Residue replacements in a nanobody directed against a Sphingomonas DUF6527 family protein

A tryptophan, carried on a loop close to an aspartate and an arginine, is the most distinctive residue of the site considered here. The target is a DUF6527 family protein from Sphingomonas, or possibly one domain of it, and the binder is a nanobody. All structures are models, and every change in binding is a prediction with no measurement behind it.

Target sequence: MPEGVVTMGYLLVVNARASVPAVLVENLDDAPAGAFEFYTMGRGERTIGGIILKCPCGCGTATAMPFRRASDEDAWPVWSWDGNEQTPTATPSLLIYQLNEAGQIVGEHWHGFLTAGEWRSC

Starting nanobody: QVQLVESGGGLVQSGDSLRLSCTASGRDVTFNYMGWYRQAPGKRRELVADITGDTNTDYADSVKGRFTISRDNTKDTVYLQMNSLKPEDTAVYYCNAENYELRASYWGKGTQVTVSS

Structure prediction before any mutation:
């Protein structure tokens, strides 16, 4: 499986494949690209609040996709999840921005969908 | 790049207190939301407490009245004061911080809290 590796100075850019498996893990520490785990809200029920995931690009950064609002007026987006824990689908897309060291958006880092247990770049 | 670093965990006895801290490196990013989660072995990660803006706090029922979340407005730091600790509070505690404009969410690697009876 030969592929080109591009190193861009300080930022290592990993060429993400069009599809990366969404693998359910117990813990995200040192987990591969696209790995995810569920988190729950401590509101007494077995309610899944969303997922935490490793960026599908392979950079090692984690982020979250909530499926529920905390309550009132959170400005954070939520995703609609199909309820499948092993091969999840969520909508709409996940967009991860690339930031510079000054904290300014300089472009898209990764953009795609979680569909039937796969991260598909768009 | 922003990294969150938790500290203040340890081994304590039932009834003791601990104060966790989480500080962001890469200080040019402000956070609208900061939160504490915990995960015990074999269990899913659970939201413990969070703070939105300066004052909008919320708590899991199991920690209400015992834990207090706060933040330092002059630093990218969030705290969790944990009083009256119980063995069931034993977990790895994770910090989360989010910037809404950037749609950026960051997670720390966690700090272990162990409460013996």
């Amino acid at each position: 499986m030969p592929e080109g590796v591009v190193t861009m100075g300080y930022l290592l850019v990993v060429n993400a494949r069009a599809s990366v498996p969404a693998v359910l893990v117990e813990n995200l520490d040192d987990a591969p690209a696209g790995a995810f785990e569920f988190y729950t809200m401590g509101r007494g029920e077995r309610t899944i609040g969303g997922i935490i995931l490793k960026c599908p690009c392979g950079c090692g950064t984690a982020t979250a996709m909530p499926f529920r609002r905390a309550s009132d007026e959170d400005a954070w987006p939520v995703w609609s999840w199909d309820g499948n824990e092993q091969t999840p689908t969520a909508t709409p897309s996940l967009l991860i921005y690339q930031l510079n060291e000054a904290g300014q958006i300089v472009g898209e880092h990764w953009h795609g969908f979680l569909t039937a247990g796969e991260w598909r770049s768009c | 790049q922003v990294q969150l670093v938790e500290s203040g965990g340890g081994l304590v006895q039932s009834g003791d207190s601990l104060r966790l801290s989480c500080t962001a490196s890469g200080r040019d990013v402000t956070f609208n939301y900061m939160g504490w989660y915990r995960q015990a072995p074999g269990k899913r990660r659970e939201l413990v407490a969070d703070i939105t803006g300066d004052t909008n706090t919320d708590y899991a029922d199991s920690v209400k009245g015992r834990f207090t979340i706060s933040r330092d407005n002059t630093k990218d730091t969030v705290y969790l004061q944990m009083n009256s600790l119980k063995p069931e509070d034993t977990a790895v505690y994770y910090c989360n911080a989010e910037n809404y404009e950037l749609r950026a969410s960051y997670w720390g690697k966690g700090t272990q809290v162990t409460v013996s009876s």

Numbering runs sequentially along each chain and follows no antibody scheme. At the outset, the nanobody's third binding loop, CDR3, lies against that tryptophan, Trp76, and reaches the target's Leu99 and Ile105. The nanobody framework meets the target strand running from Glu37 to Met41. Each step makes replacements in the working design, the best one so far, and is compared with it.

1. E98Y and L102F alter CDR3, where Glu98 rests against the target's Trp76 and Leu102 against its Leu99 and Ile105. The pair is computed to be unfavorable and is dropped. Tyr98 still meets Trp76, while Phe102 keeps Leu99 but trades Ile105 for Gly103. A ring may suit this aliphatic patch less well than leucine, although either replacement could be responsible.

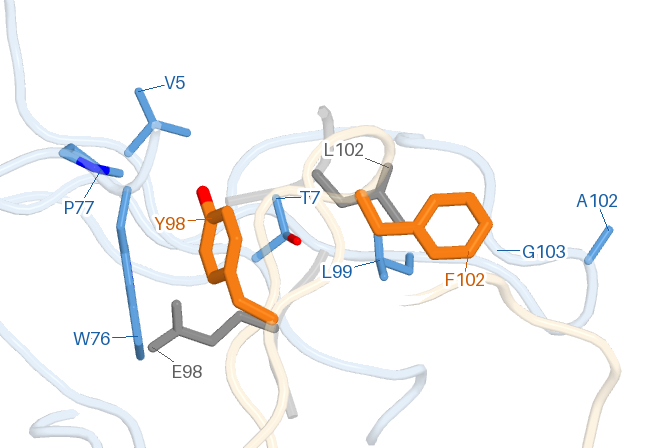
Replacements L102F and E98Y near the target's Trp76, Leu99 and Gly103, with old side chains gray, new ones orange and target residues blue. These views use one predicted model apiece and draw its polar contacts as dashes; the text goes by what most predictions agree on, which may be fewer bonds.

2. V29I changes a CDR1 residue with no lasting target contact, while Y100F and S105N change CDR3 residues that lie against the target's Trp76, Tyr100 also touching Ala75. The combination is predicted to stabilize the complex and becomes the working design. Ile29 grazes the target's Leu99, Phe100 stays on Trp76 and adds a backbone hydrogen bond to it, and Asn105 forms a backbone hydrogen bond with Thr63. The nanobody's Glu98 also gains a salt bridge to the target's Arg69. The loop may be better seated, but this step cannot apportion the credit.

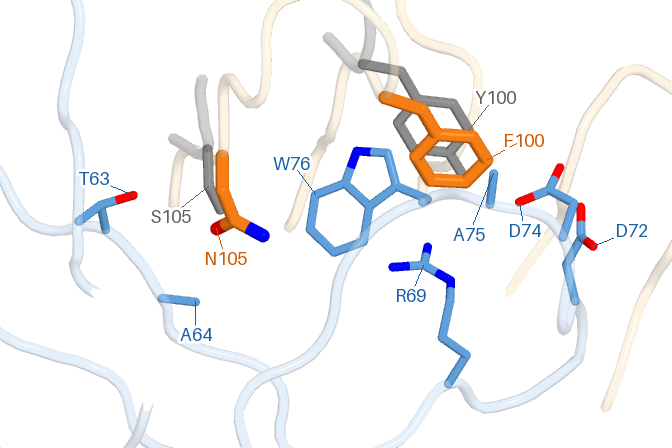
Y100F and S105N with the target's Thr63, Arg69, Ala75 and Trp76.

3. In CDR3, F100E removes the ring lying on the target's Trp76, and R103I replaces an arginine that only brushes it. The result scores below the working design and is set aside. Ile103 contacts the target's Trp76, Pro77 and Tyr97, but Glu100 leaves Trp76 for Ala75 and comes near the like charge of Asp74. The Glu98 salt bridge is also lost. Repulsion and the missing ring plausibly outweigh the added hydrophobic contact.

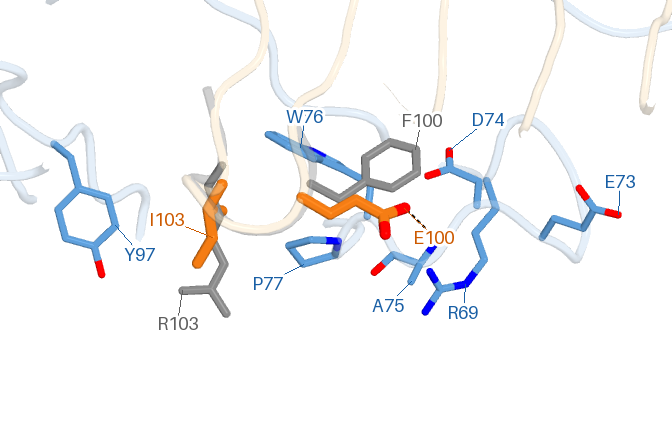
R103I and F100E beside the target's Asp74, Trp76, Pro77 and Tyr97.

4. I29V restores the original CDR1 valine in place of an isoleucine that lightly touches the target's Leu99. The reversion ranks worse, so Ile29 stays. Valine makes no persistent contact, and the bridge from the nanobody's Glu98 to Arg69 disappears. This single replacement suggests that isoleucine contributes to the gain in step 2, perhaps by helping to position the loops.

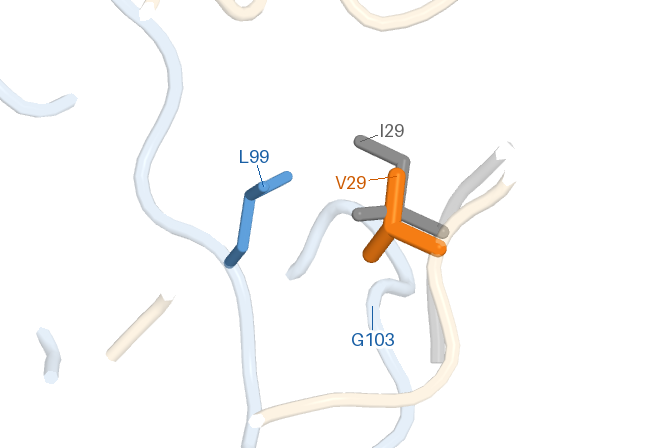
I29V near the target's Leu99 and Gly103.

5. E98R reverses the charge of the CDR3 residue that pairs with the target's Arg69 and touches Trp76, while N105S removes the asparagine bonded to Thr63. Together they are predicted to destabilize the complex, and neither is kept. Both new side chains lie against Trp76, but the salt bridge and the hydrogen bond are gone. Contact with the tryptophan apparently does not make up for these polar links.

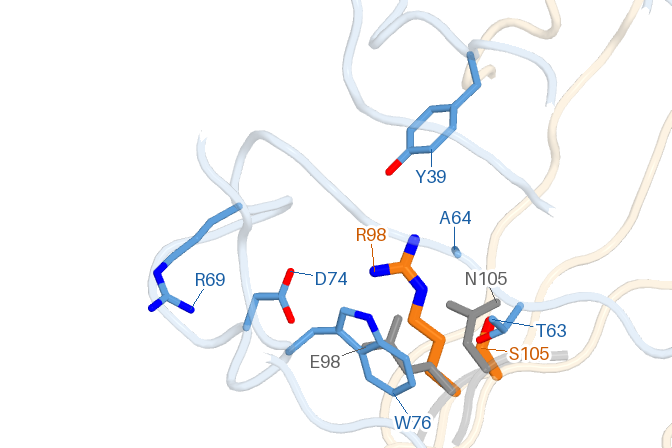
N105S and E98R with the target's Thr63, Arg69 and Trp76.

6. E98D, F100L and R103K are conservative replacements in CDR3. All three old residues touch the target's Trp76, Arg103 only faintly, and Glu98 also pairs with Arg69. The variant is computed to be unfavorable and is discarded. The shorter Asp98 loses Arg69 and sits near the target's acidic Asp74. Leu100 contacts Ala75 and Trp76 without the backbone hydrogen bond, and Lys103 shifts to the target's Val5 and Thr7. Reach and shape seem to matter even when chemical class is preserved.

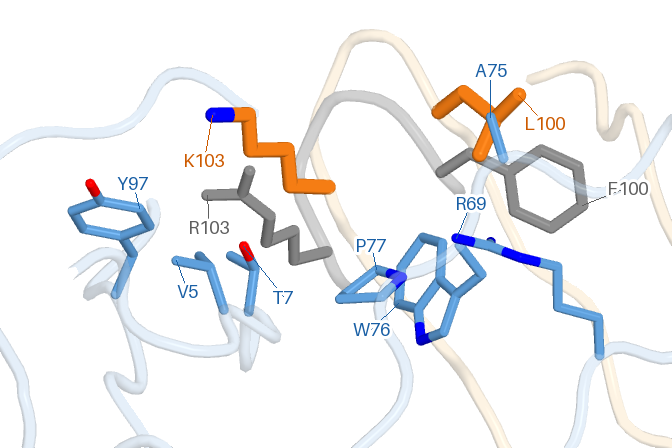
R103K and F100L among the target's Val5, Thr7, Ala75 and Trp76.

7. G26E places an acid at a CDR1 position with no regular target contact, and F100Y returns a hydroxyl to the CDR3 ring on the target's Trp76. This design ranks worse and goes no further. Glu26 finds no partner. Tyr100 leaves Trp76 and hydrogen-bonds to the target's Asp74, while the nanobody's Glu98 loses Arg69 and approaches that same aspartate. The hydroxyl may draw the loop into a poorer arrangement, though a cost from Glu26 cannot be excluded.

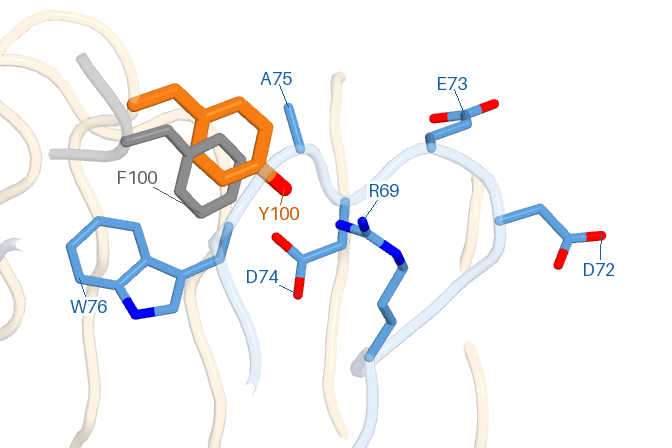
F100Y beside the target's Asp74, Ala75 and Trp76.

8. D28T and Y33R both fall in CDR1, where Asp28 shares a backbone hydrogen bond with the target's Glu101 and Tyr33 has no stable contact. The pair scores above the working design and is adopted. Thr28 only skims the target's Glu101, Ala102 and Gly103, while Arg33 forms a salt bridge with Asp74. The nanobody's Asp61 and Trp107 gain contacts with Gly44 and Ala62 respectively, although its Glu98 loses Arg69. Pairing with Asp74 and removing an acid near Glu101 are both plausible benefits.

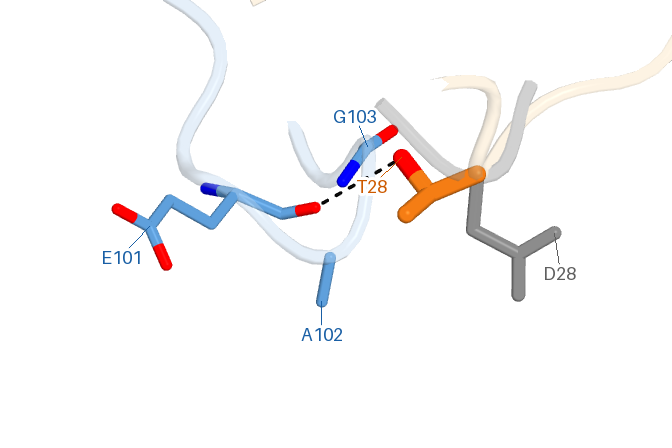
D28T alongside the target's Glu101, Ala102 and Gly103.

9. R103Q removes the charge from a CDR3 residue now resting on the target's Pro77. The replacement is computed to be favorable and joins the working design. Gln103 makes only slight contact with Pro77, but the nanobody's Glu98 regains its bridge to Arg69, even as Arg33 comes near that like charge. The benefit is therefore probably indirect, arising from how the loop settles.

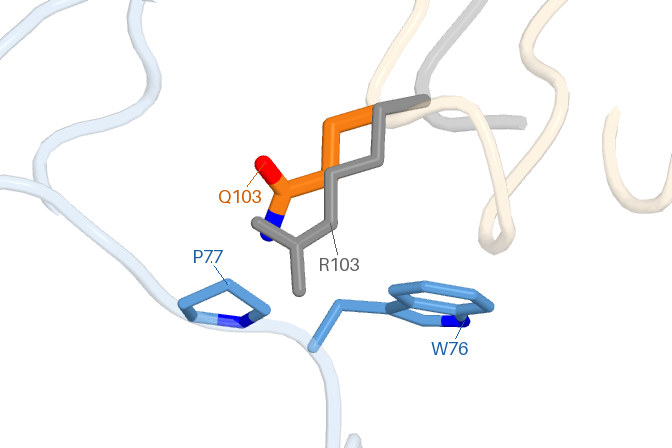
R103Q next to the target's Trp76 and Pro77.

10. D58A and Y59R change CDR2, where Asp58 forms a salt bridge with the target's Arg43 and Tyr59 grazes it. The prediction is a less stable complex, so both are rejected. Ala58 loses contact, and Arg59 hydrogen-bonds to the backbone of the target's Ala70. The nanobody's Asp61 and Glu98 also part from Arg43 and Arg69 respectively. Losing an acid and adding a base probably suits these target arginines poorly.

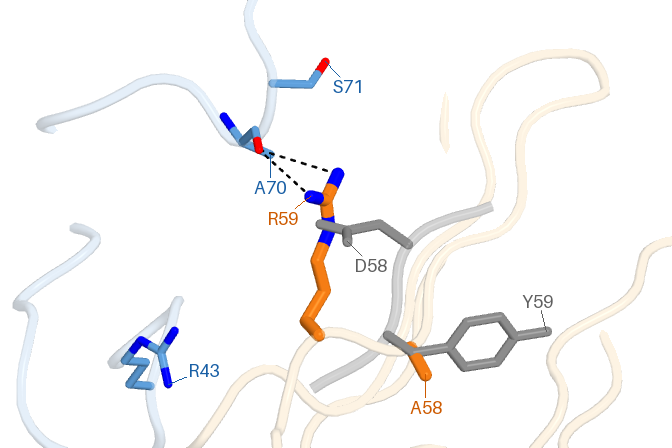
Y59R and D58A with the target's Arg43 and Ala70.

11. L102Y puts a large polar ring in place of the CDR3 leucine nestled against the target's Leu99 and Ile105. It ranks far worse, and leucine is retained. Tyr102 holds Ile105 but not Leu99, and the nanobody's Glu98 again loses Arg69. In this background, the ring may disturb the loop well beyond its own position.

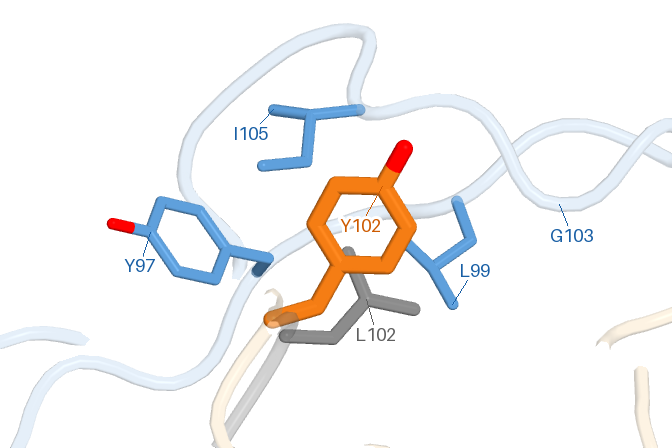
L102Y near the target's Tyr97, Leu99 and Ile105.

12. N105D introduces a charge at a CDR3 residue that has a backbone hydrogen bond with the target's Thr63 and lies against Thr63 and Ala64. The variant scores below the working design and is not kept. Asp105 hydrogen-bonds to both residues and touches Trp76, while the nanobody's residues 102 to 104 reach the target's Thr7. However, its Ile29 loses Gly103 and its Glu98 loses Arg69. The cost may lie in this rearrangement, or in partly burying a charge.

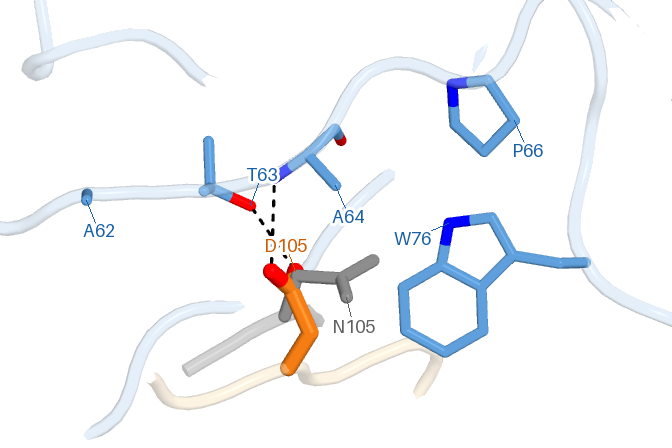
N105D with the target's Thr63, Ala64 and Trp76.

13. R27S is combined with L102Y. In CDR1, Arg27 lies along the target's Leu99, Asn100 and Glu101, hydrogen-bonding to the backbone of the first two, while Leu102 contacts Leu99 and Ile105. The pair ranks about level with the working design, which is left unchanged. Ser27 touches the target's Gly103, Tyr102 meets Tyr97 and Ile105, and the Glu98 bridge survives. Comparison with step 11 suggests that the smaller residue at 27 lets the tyrosine be accommodated, so the cost of that ring depends on its surroundings.

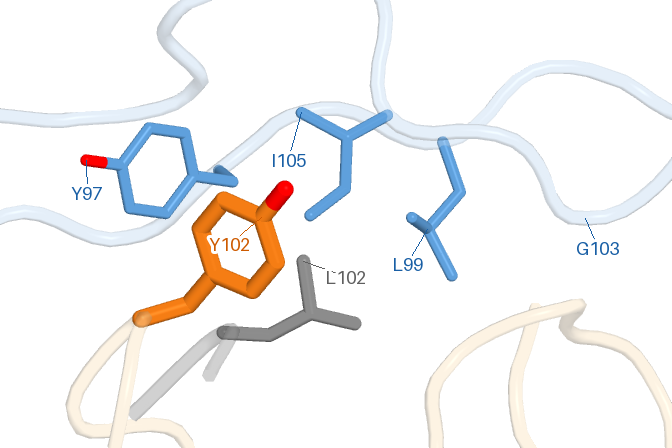
L102Y and the target's Tyr97, Leu99, Gly103 and Ile105.

14. R33P replaces the CDR1 arginine that pairs with the target's Asp74 and sits near Arg69, and F100L replaces the CDR3 ring on Trp76. The variant is predicted to destabilize the complex greatly and is abandoned. Pro33 makes no lasting contact, and Leu100 merely brushes the target's Arg69, Trp76 and Pro77. The nanobody's Asn105 and Trp107 also lose some packing. Weakening two holds on one target loop is a likely cause, and proline may additionally distort the nanobody backbone.

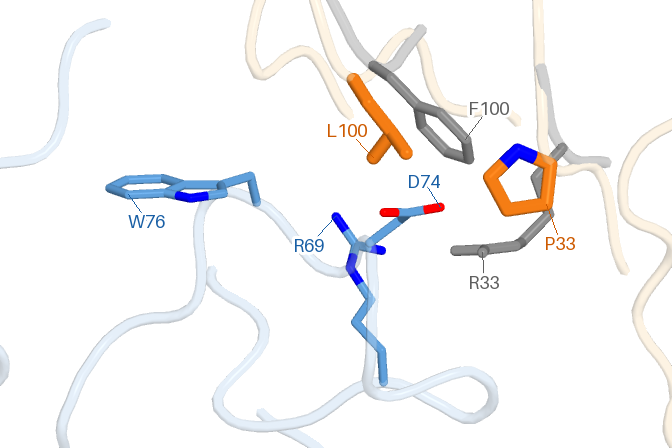
F100L and R33P with the target's Arg69, Asp74 and Trp76.

15. Y106T shrinks a CDR3 residue in marginal contact with the target's Ala62 and Leu99. The computed effect is essentially neutral, and Tyr106 remains. Threonine still grazes Ala62, though the nanobody's Asn105 loses packing against Thr63. The ring appears to contribute little to the interface.

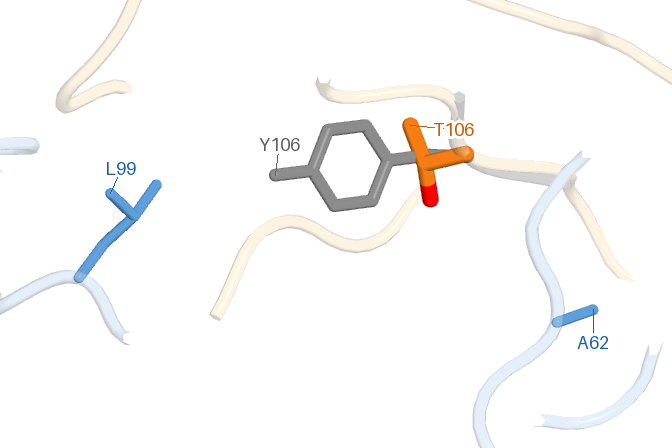
Y106T near the target's Ala62 and Leu99.

16. E98M substitutes an uncharged side chain for the CDR3 glutamate paired with the target's Arg69. It is computed to be unfavorable and is not adopted. Met98 lies against the target's Trp76 but cannot form the salt bridge, and the nanobody's Asp61 and Asn105 lose packing against Arg43 and Thr63 respectively. This single replacement supports the inference that glutamate's charge is useful here.

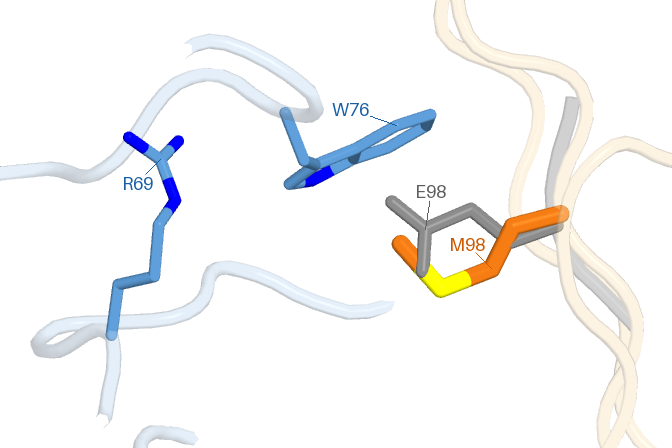
E98M with the target's Arg69 and Trp76.

The best design overall is the one reached in step 9, carrying D28T, V29I, Y33R, Y100F, R103Q and S105N. It ranks far better than the starting nanobody, and its interface is modelled with confidence.

Final nanobody: QVQLVESGGGLVQSGDSLRLSCTASGRTITFNRMGWYRQAPGKRRELVADITGDTNTDYADSVKGRFTISRDNTKDTVYLQMNSLKPEDTAVYYCNAENFELQANYWGKGTQVTVSS

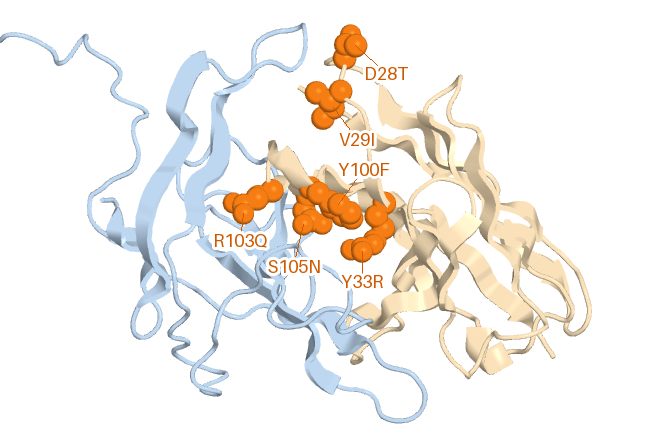
The whole final complex, with the target pale blue, the nanobody pale orange and side chains that differ from the start as orange spheres.

The predictions favor a binder that answers the target's tryptophan loop with an arginine at 33 for Asp74, a glutamate at 98 for Arg69 and a phenylalanine at 100 for Trp76. The Glu98 bridge is missing from many poorer variants, although step 8 improves without it. Also favored are isoleucine at 29, neutral glutamine at 103, neutral asparagine at 105 against the target's Thr63 and Ala64, and leucine at 102 against its Leu99 and Ile105. Threonine at 28 and an aspartate at 58 facing the target's Arg43 belong to the preferred design, but neither is tested alone.

The framework supplies the rest of the modelled interface and is never varied. Its Arg44 and Arg45 pair with the target's Glu85 and Glu37, its Arg45 and Leu47 bond to the backbone of Thr40, and its Tyr37 and Trp107 lie against Tyr39 and Ile52. The predictions argue against giving up the glutamate at 98 or the Arg33 and Phe100 pair, placing an acid at 100 or 105, and putting a ring at 102 while Arg27 remains. Extra contacts are not favored in themselves when they come at the expense of the charge pairs and the packing around the target's Trp76.